# Binder design against an isochorismatase-like domain-containing protein

The target is an isochorismatase-like domain-containing protein.

Target sequence: MKRALLVIDVQREYFDGAFPIRHPVGHLESILEVMDQARNAKVPTAVIRHHQPDPDSPVFCKNSEMWQLHPEVESRHRDALIDKALPGSFTNTDLDEFLKSNDVDTVSIAGYMTQVCCDTTARQAFHRGYQVEFLSDATGTLDVSNKAGSVTAEQLHESILVAQQMFISDVIDRNEWSGRL

Starting binder: GRERRERIRELRFKLRGTRKMANFIRNAAEANYDPGSPEYIKLMELLAEANRVIARLEAELEAA

Backbone model:
Amino acid sequence: MKRALLVIDVQREYFDGAFPIRHPVGHLESILEVMDQARNAKVPTAVIRHHQPDPDSPVFCKNSEMWQLHPEVESRHRDALIDKALPGSFTNTDLDEFLKSNDVDTVSIAGYMTQVCCDTTARQAFHRGYQVEFLSDATGTLDVSNKAGSVTAEQLHESILVAQQMFISDVIDRNEWSGRL
Amino acid sequence: GRERRERIRELRFKLRGTRKMANFIRNAAEANYDPGSPEYIKLMELLAEANRVIARLEAELEAA
């Protein structure tokens, strides 16, 4: 198995900005630990950063303070930094080229949000023929309410993990992931 | 021609994305904070900014 770690959208907007991540407790610590484990095991790491396409967007505005990576993610080792403008990390990016150049057959998903960029990227990777590991304690989300309904961050996160495990991903925590390295 | 079609496609892409983000901002405020809290008020300000971007993109699309 040749893995790559994808660290998706760990940006200040999800901490100090408009959309603070609420679940699971310890999500950032888990992401940082997984990044350190990847470095120690020489697992290629791509850090992915999202921006809204319109330059006047009030959130995820490219080059704004809230768009920047979390400082502890910024300071850690990465082999690639990939900017994206859509939820799926493969869309209009060099991610597939990065993965192929490292002979990757398995992608491991960390970052935010569980049900959006993480879920979309996992499904993109699956359809491209990659095996997918979805890191249950190193992904996360917040409470969501809209015209379709209301869910807590915990309900949403767990529901997406269950859906991922059905067919797309192997859902594992950071400890099991570490044991596979 | 081609330039006009590409501009319309670009505007529609930005408009769709901005509309979804505006909904997400409003929903995040309602789901996570009490009305009148500093956080709720900040998100309502960001929503107003998003709505101004939407109006600009709609006007540009109409004129294209």

All structures and binding outcomes here are computer predictions, not measurements.

## 1. Ala31Arg

Binder Ala31, in the first helix, rests against target Asp143. With arginine in its place, the predicted hold on the target is neither tighter nor looser. Arg31 adds a salt bridge to target Asp143 and a hydrogen bond to Ser145, but some packing elsewhere on the helix is lost, which may cancel the gain. The starting binder remains the working design.

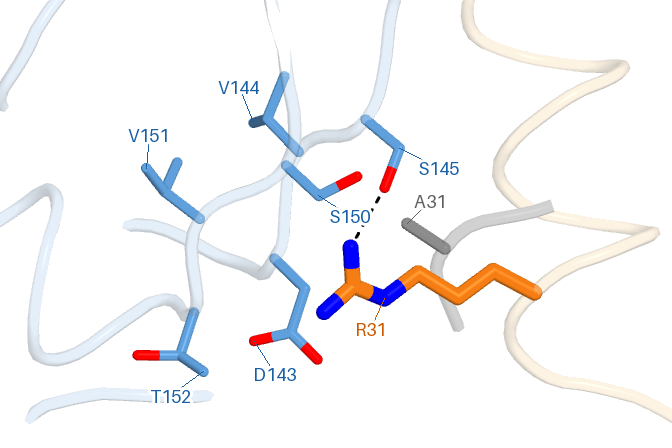
Ala31Arg, with the old side chain in gray, the new one in orange, and target residues including Asp143 and Ser145 in blue. In every panel, a dashed line is a polar contact in that particular model; the description keeps to bonds found in a majority of the models.

## 2. Phe13Leu and Ala31Gly

Binder Phe13 lies against target Pro53 and Leu86, and binder Ala31 against Asp143. In the model, this candidate looks like neither a better nor a worse binder than the working design. Neither smaller residue keeps a lasting contact, suggesting that the original contacts are dispensable here. The swaps are not kept.

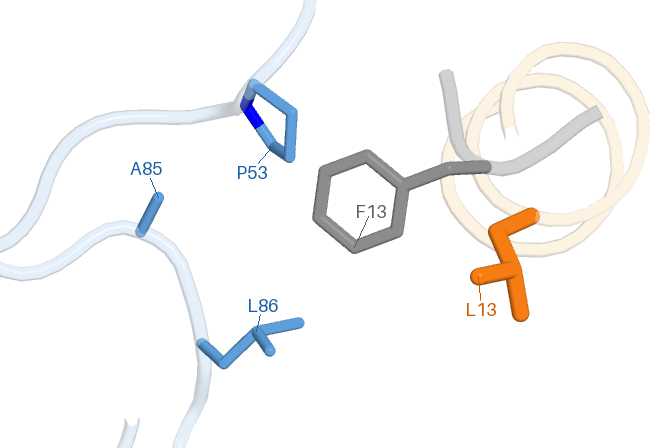
Phe13Leu beside target Pro53, Ala85 and Leu86.

## 3. Phe24Val and Ile25Tyr

Binder Phe24 touches target Phe19 and Met113, while binder Ile25 touches Phe19 and Val59. Computationally, the candidate binds far less favorably than the working design and is dropped. The model cannot place it reliably on the target. Tyrosine may be too bulky or polar for this hydrophobic spot, although the paired swaps leave the cause open.

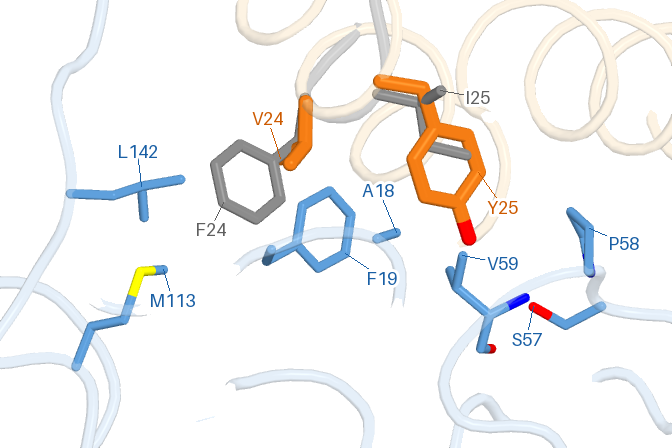
Phe24Val and Ile25Tyr, overlaid on the earlier design's pose, near target Phe19, Val59 and Met113.

## 4. Leu43Ile and Arg56Tyr

On the binder's second helix, Leu43 touches target Ala18, and Arg56 forms salt bridges with target Asp54 and Asp56. With these swaps, the complex is expected to be less stable, so neither is kept. Ile43 still reaches Ala18, but Tyr56 has no lasting partner, and binder Phe13 and Lys14 slip off target Pro53. Losing the positive charge beside the aspartates is a plausible cause.

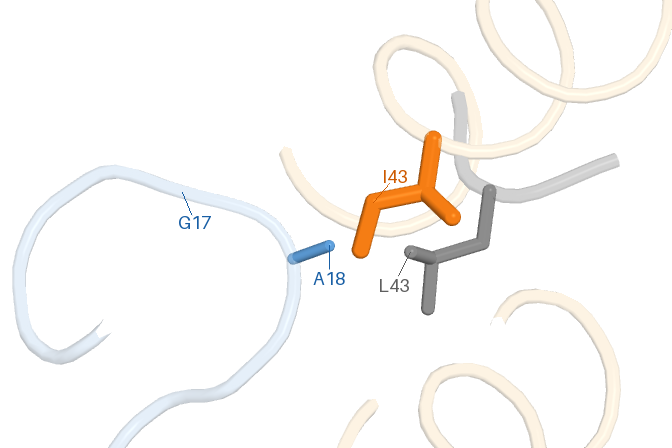
Leu43Ile next to target Gly17 and Ala18.

## 5. Asn23Arg and Val53Lys

Binder Asn23 has no regular contact with the target, while binder Val53 sits against target Asp54 and Asp56. The swaps make the predicted hold far looser and are discarded. No dependable arrangement of the complex emerges. Lysine might seem suited to the aspartates, but it could crowd binder Arg56 or pack less neatly than valine. Arg23 may also contribute.

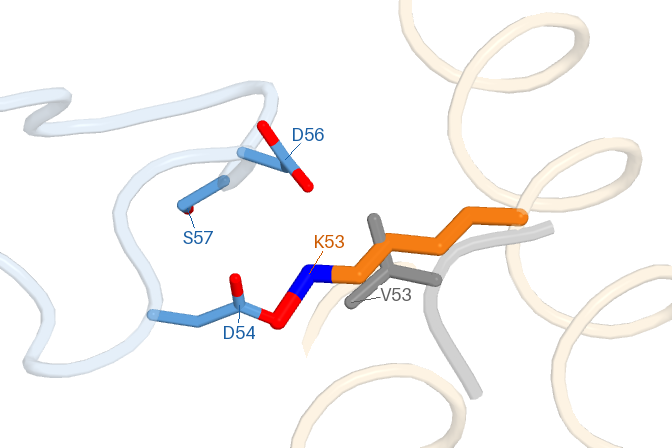
Val53Lys near target Asp54, Asp56 and Ser57.

## 6. Leu46Ser and Leu57Phe

Binder Leu46 leans on target Pro58, and binder Leu57 only grazes target Asp54. The modelled candidate looks like a much worse binder than the working design and is set aside. Its position on the target is uncertain. Small, polar serine would probably cover the proline ring poorly, though the added bulk at position 57 could matter too.

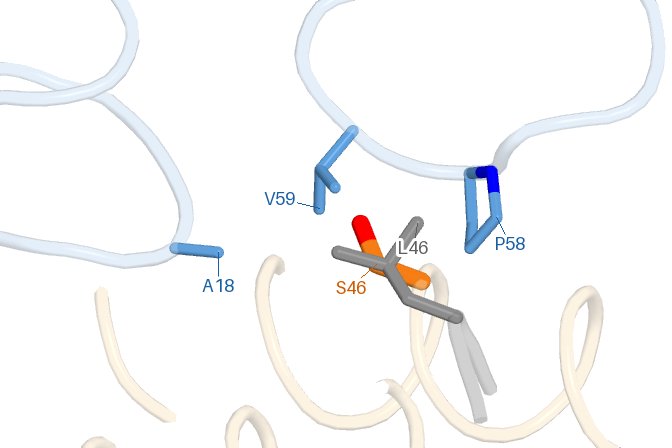
Leu46Ser with target Ala18, Pro58 and Val59.

## 7. Ile25Val

Binder Ile25 spans target Phe19 and Val59, and this swap shortens it by a methyl group. Computationally, the candidate binds less favorably than the working design, so isoleucine stays. Val25 keeps Phe19 but misses Val59. Binder Lys14 also loses target Pro53, and binder Val53 loses target Asp54. The longer side chain may help seat the binder as a whole.

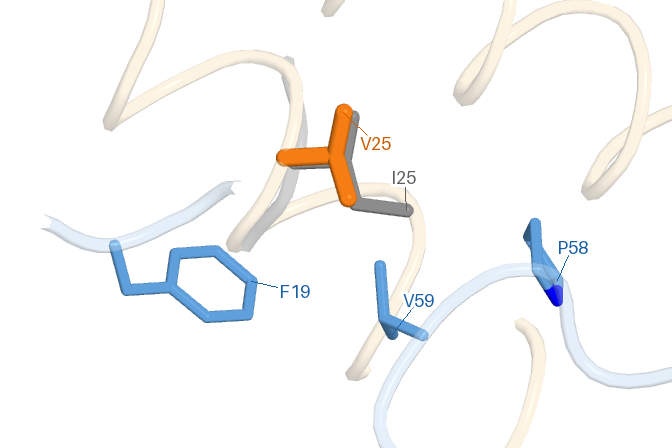
Ile25Val among target Phe19, Pro58 and Val59.

## 8. Phe24Val and Glu49Leu

Binder Phe24 contacts target Phe19 and Met113, and binder Glu49 lies against target Pro58. With both swaps, the complex is predicted to be about as stable as before, and the working design stands. Val24 still touches Phe19 and Leu49 still touches Pro58, although the Met113 contact goes, as does the hydrogen bond from binder Asn27 to the target's Ser145 backbone. An aromatic ring at position 24 seems optional, at least alongside Leu49.

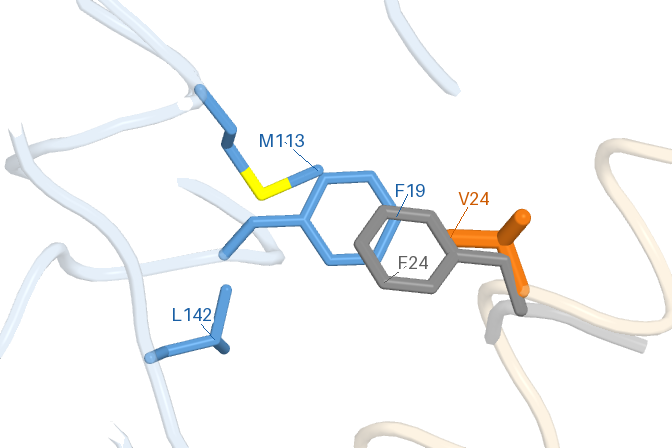
Phe24Val facing target Phe19, Met113 and Leu142.

## 9. Phe24Val and Arg56Asn

This candidate again trims binder Phe24, which touches target Phe19 and Met113, and replaces binder Arg56, the partner of target Asp54 and Asp56. The predicted hold is much looser, and neither swap is kept. There is no trustworthy placement to inspect. Because Val24 is tolerated in candidate 8, the likelier cause is Asn56, which is short and uncharged.

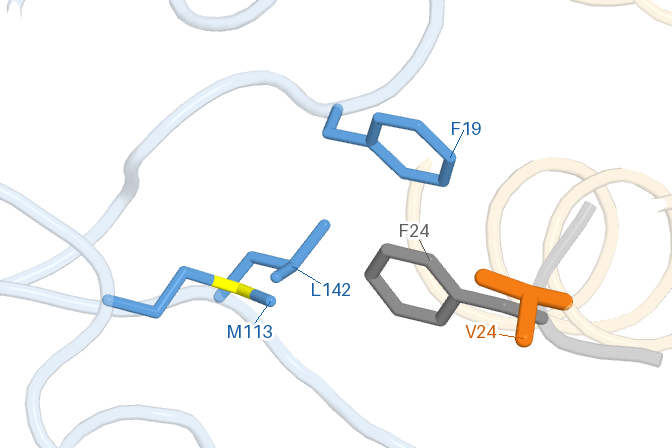
Phe24Val with target Phe19, Met113 and Leu142 nearby.

## 10. Arg56Tyr

Here the only swap is at binder Arg56, which pairs with target Asp54 and Asp56. In the model, the candidate looks like a far worse binder than the working design, so arginine stays. The model finds no convincing way to dock it, which suggests that the salt bridges anchor the second helix. The contacts do not explain why the same swap costs less alongside Leu43Ile in candidate 4.

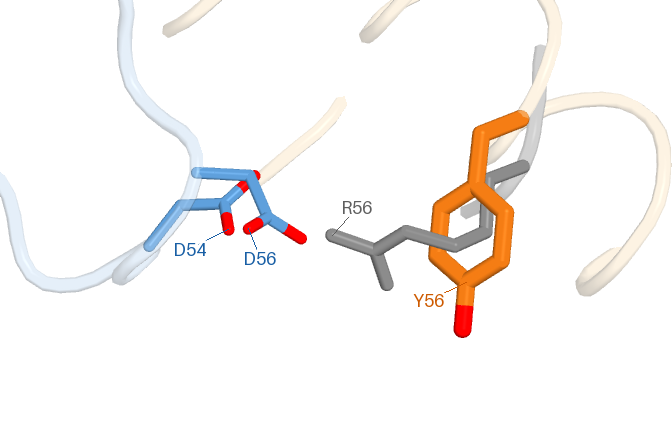
Arg56Tyr opposite target Asp54 and Asp56.

## 11. Leu11Ile and Ala63Arg

Neither Leu11 nor Ala63 of the binder is in sustained contact with the target. Computationally, the candidate binds comparably to the working design. The new residues also stay clear of the interface, which probably explains the neutral result. Neither is carried forward.

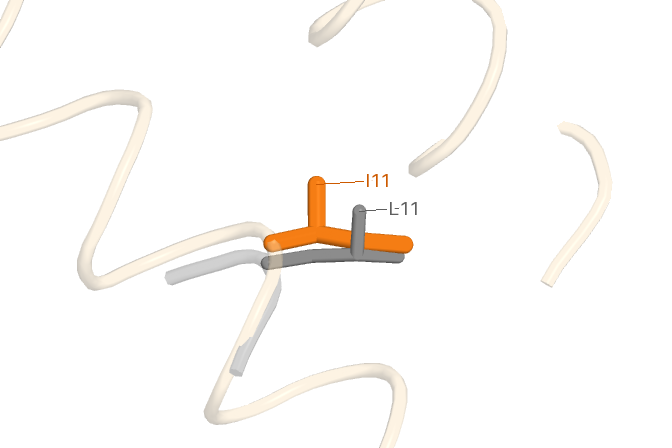
Leu11Ile, with no target residue close enough to be drawn.

## 12. Ile25Val and Leu57Ile

Binder Ile25 rests on target Phe19 and Val59, while binder Leu57 just brushes target Asp54. With these swaps, the complex is expected to be far less stable, and both are dropped. The binding geometry is too uncertain to read. Val25 is already unfavorable alone, and the larger loss here hints that β-branched isoleucine at position 57 adds a cost, perhaps by suiting the helix less well.

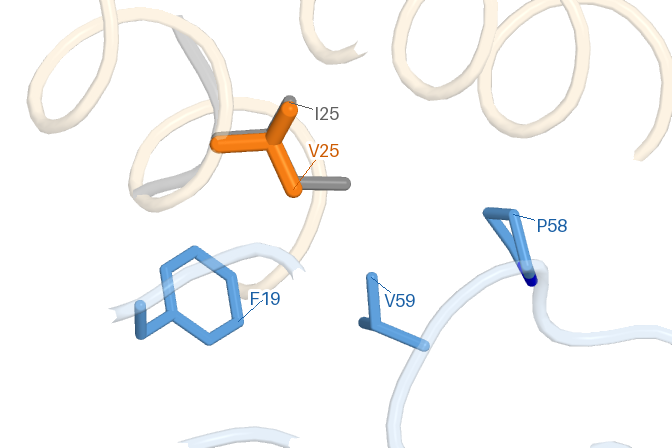
Ile25Val close to target Phe19, Pro58 and Val59.

## 13. Met21Ile

Binder Met21, in the first helix, reaches target Phe19, Gln52 and Val59. Swapping it for isoleucine tightens the predicted hold, and this candidate becomes the working design.

Ile21 keeps Gln52 and Val59 but gives up Phe19. Binder Phe24 shifts from target Met113 to Leu142, and binder Ile25 loses its packing against Phe19 and Val59. The contacts alone therefore do not explain the gain. One possibility is that compact isoleucine fits this spot with less flexibility to lose on binding than methionine.

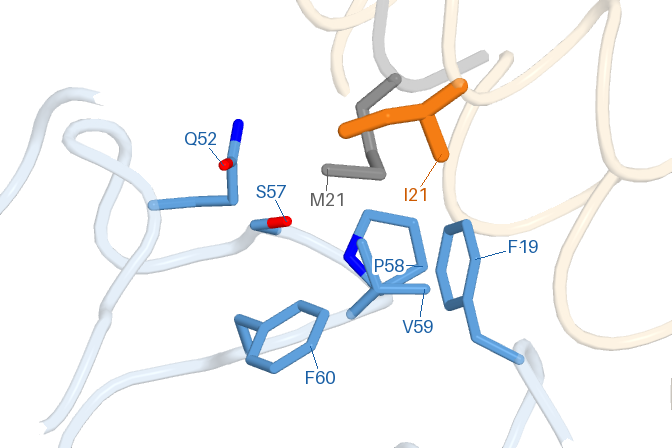
Met21Ile among target Phe19, Gln52, Val59 and Phe60.

## 14. Ile21Thr and Glu49Tyr

Binder Ile21 sits against target Gln52 and Val59, and binder Glu49 now only skims target Pro58. The modelled candidate looks like a much worse binder than the working design and is not kept.

Thr21 retains only Val59. Tyr49 lies against target Asp56 and Pro58 and hydrogen-bonds to the Asp56 backbone, and binder Lys42 and Leu46 also gain contacts. On the first helix, however, binder Phe13 loses target Leu86 and binder Lys14 loses target Pro53. A smaller, polar residue at position 21 may cost more than the second helix gains, but neither swap is tested alone.

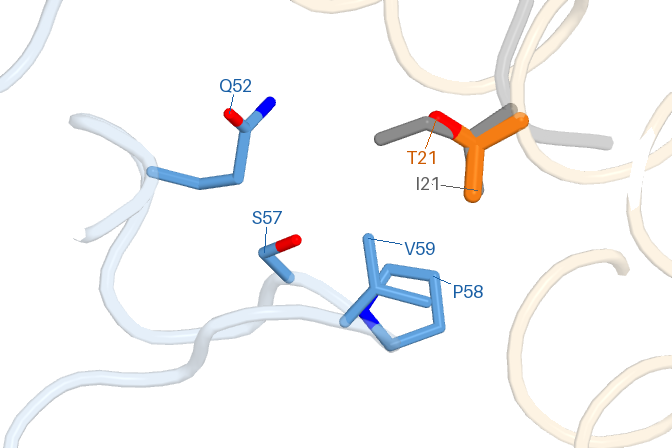
Ile21Thr beside target Gln52, Pro58 and Val59.

## 15. Gly17Ala and Ala28Val

In the working design, neither binder Gly17 nor Ala28 keeps a regular contact with the target. Computationally, the candidate binds more favorably, and both swaps are carried forward.

Ala17 touches target Pro53 and makes a backbone hydrogen bond to Gln52, while Val28 reaches target Phe19 and Leu142. Binder Ile25 regains Phe19 and Val59, and binder Phe24 returns from Leu142 to Met113, although binder Asn27 loses its hydrogen bond to target Ser145. The slightly larger nonpolar side chains probably fill gaps, and alanine may also steady the helix. Their separate contributions are unknown.

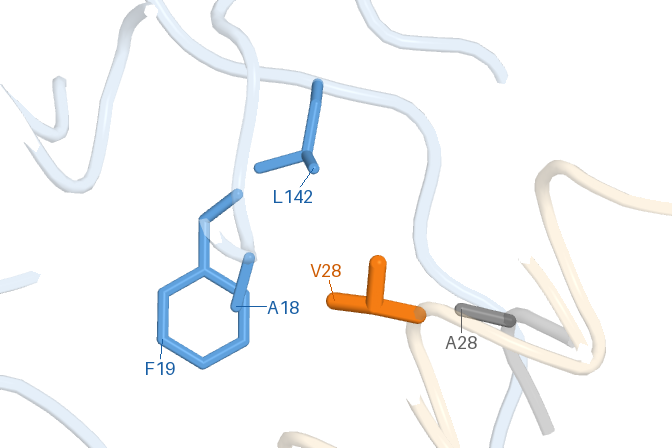
Ala28Val near target Ala18, Phe19 and Leu142.

## 16. Lys14Arg and Tyr33Gln

Binder Lys14 lies along target Pro53 and Asp54, and Tyr33, in the binder's loop, has only a marginal contact with target Pro20. With these swaps, the complex is predicted to be more stable, and the candidate becomes the working design.

Arg14 keeps the old packing and adds a salt bridge to Asp54, while Gln33 makes no lasting contact. Binder Asn27 now touches target Val144 and hydrogen-bonds to Ser145 and Asn146, whereas binder Asn32 loses its hydrogen bonds to target Arg22 and Asp143. The gain could come from the new charge pairing, the rearrangement along the target's strand, or both.

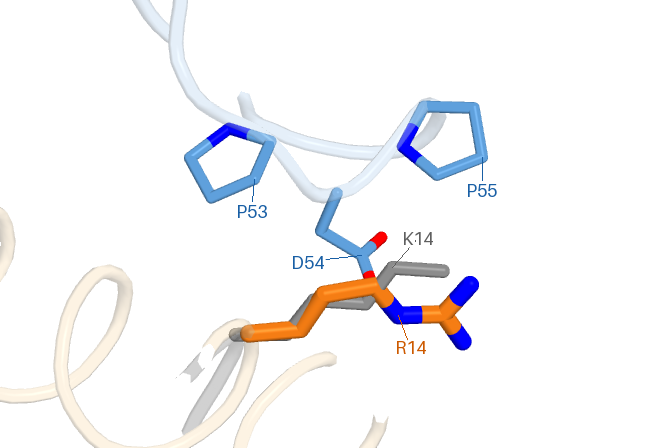
Lys14Arg alongside target Pro53, Asp54 and Pro55.

## 17. Ala17Ile

Binder Ala17 touches target Pro53 and has a backbone hydrogen bond to Gln52. With isoleucine there, the predicted hold is about the same, so alanine stays. Ile17 keeps Pro53 and reaches target Leu86, but the hydrogen bond disappears and binder Phe13 loses target Ala85. The gains and losses appear to balance.

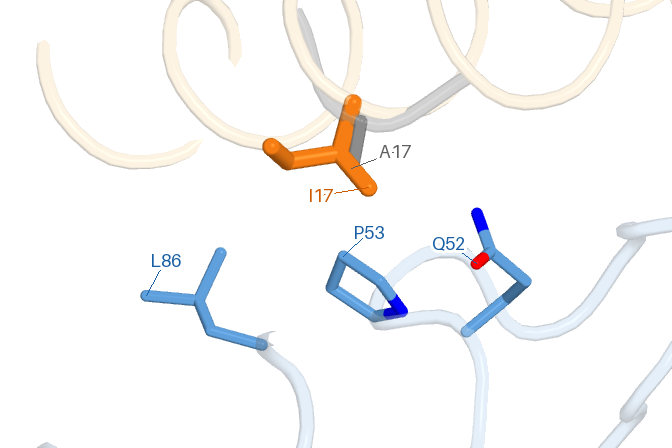
Ala17Ile with target Gln52, Pro53 and Leu86.

## The final design and what the target wants

The best design overall is candidate 16, which carries Lys14Arg, Gly17Ala, Met21Ile, Ala28Val and Tyr33Gln. It is predicted to bind far better than the starting binder, and its interface is modelled with confidence.

Final binder: GRERRERIRELRFRLRATRKIANFIRNVAEANQDPGSPEYIKLMELLAEANRVIARLEAELEAA

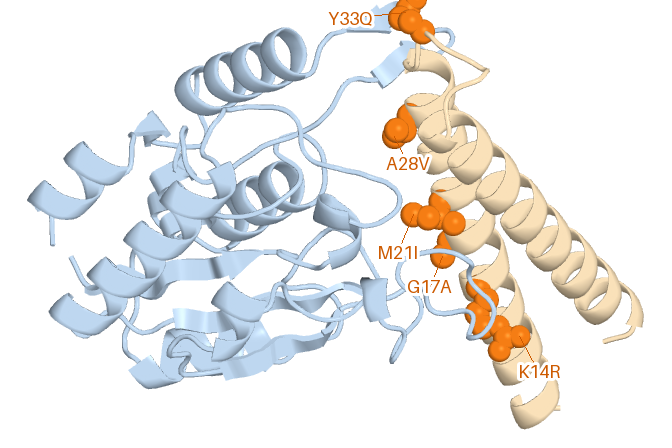
The final complex, with the target in pale blue, the binder in pale orange, and side chains that differ from the start as orange spheres.

The predictions favor a nonpolar binder face over target Phe19, Pro58 and Val59. On the binder's first helix, isoleucine is preferred to methionine at position 21 and to valine at 25, each shown by a single swap. Alanine at 17 and valine at 28 help as a pair. On the second helix, binder Leu43, Leu46 and Ala50 extend this face, though their individual importance is untested.

The predictions also favor positive charge placed precisely at the target's acidic loop. Binder Arg56, paired with target Asp54 and Asp56, has the clearest support, and binder Arg14 joins it at Asp54 in the best design. Binder Val53 lies against the same loop, while binder Asn27 supplies hydrogen bonds to the target's strand at Ser145 and Asn146.

The changes to avoid, by these predictions, are removing the charge at binder position 56 and shortening Ile25. Thr21, Tyr25, Ser46, Lys53 and replacements for Leu57 are also suspect, although each appears only alongside another swap. Binder positions 11, 13, 31 and 63 tolerate the swaps tried, and extra contacts alone do not guarantee better predicted binding.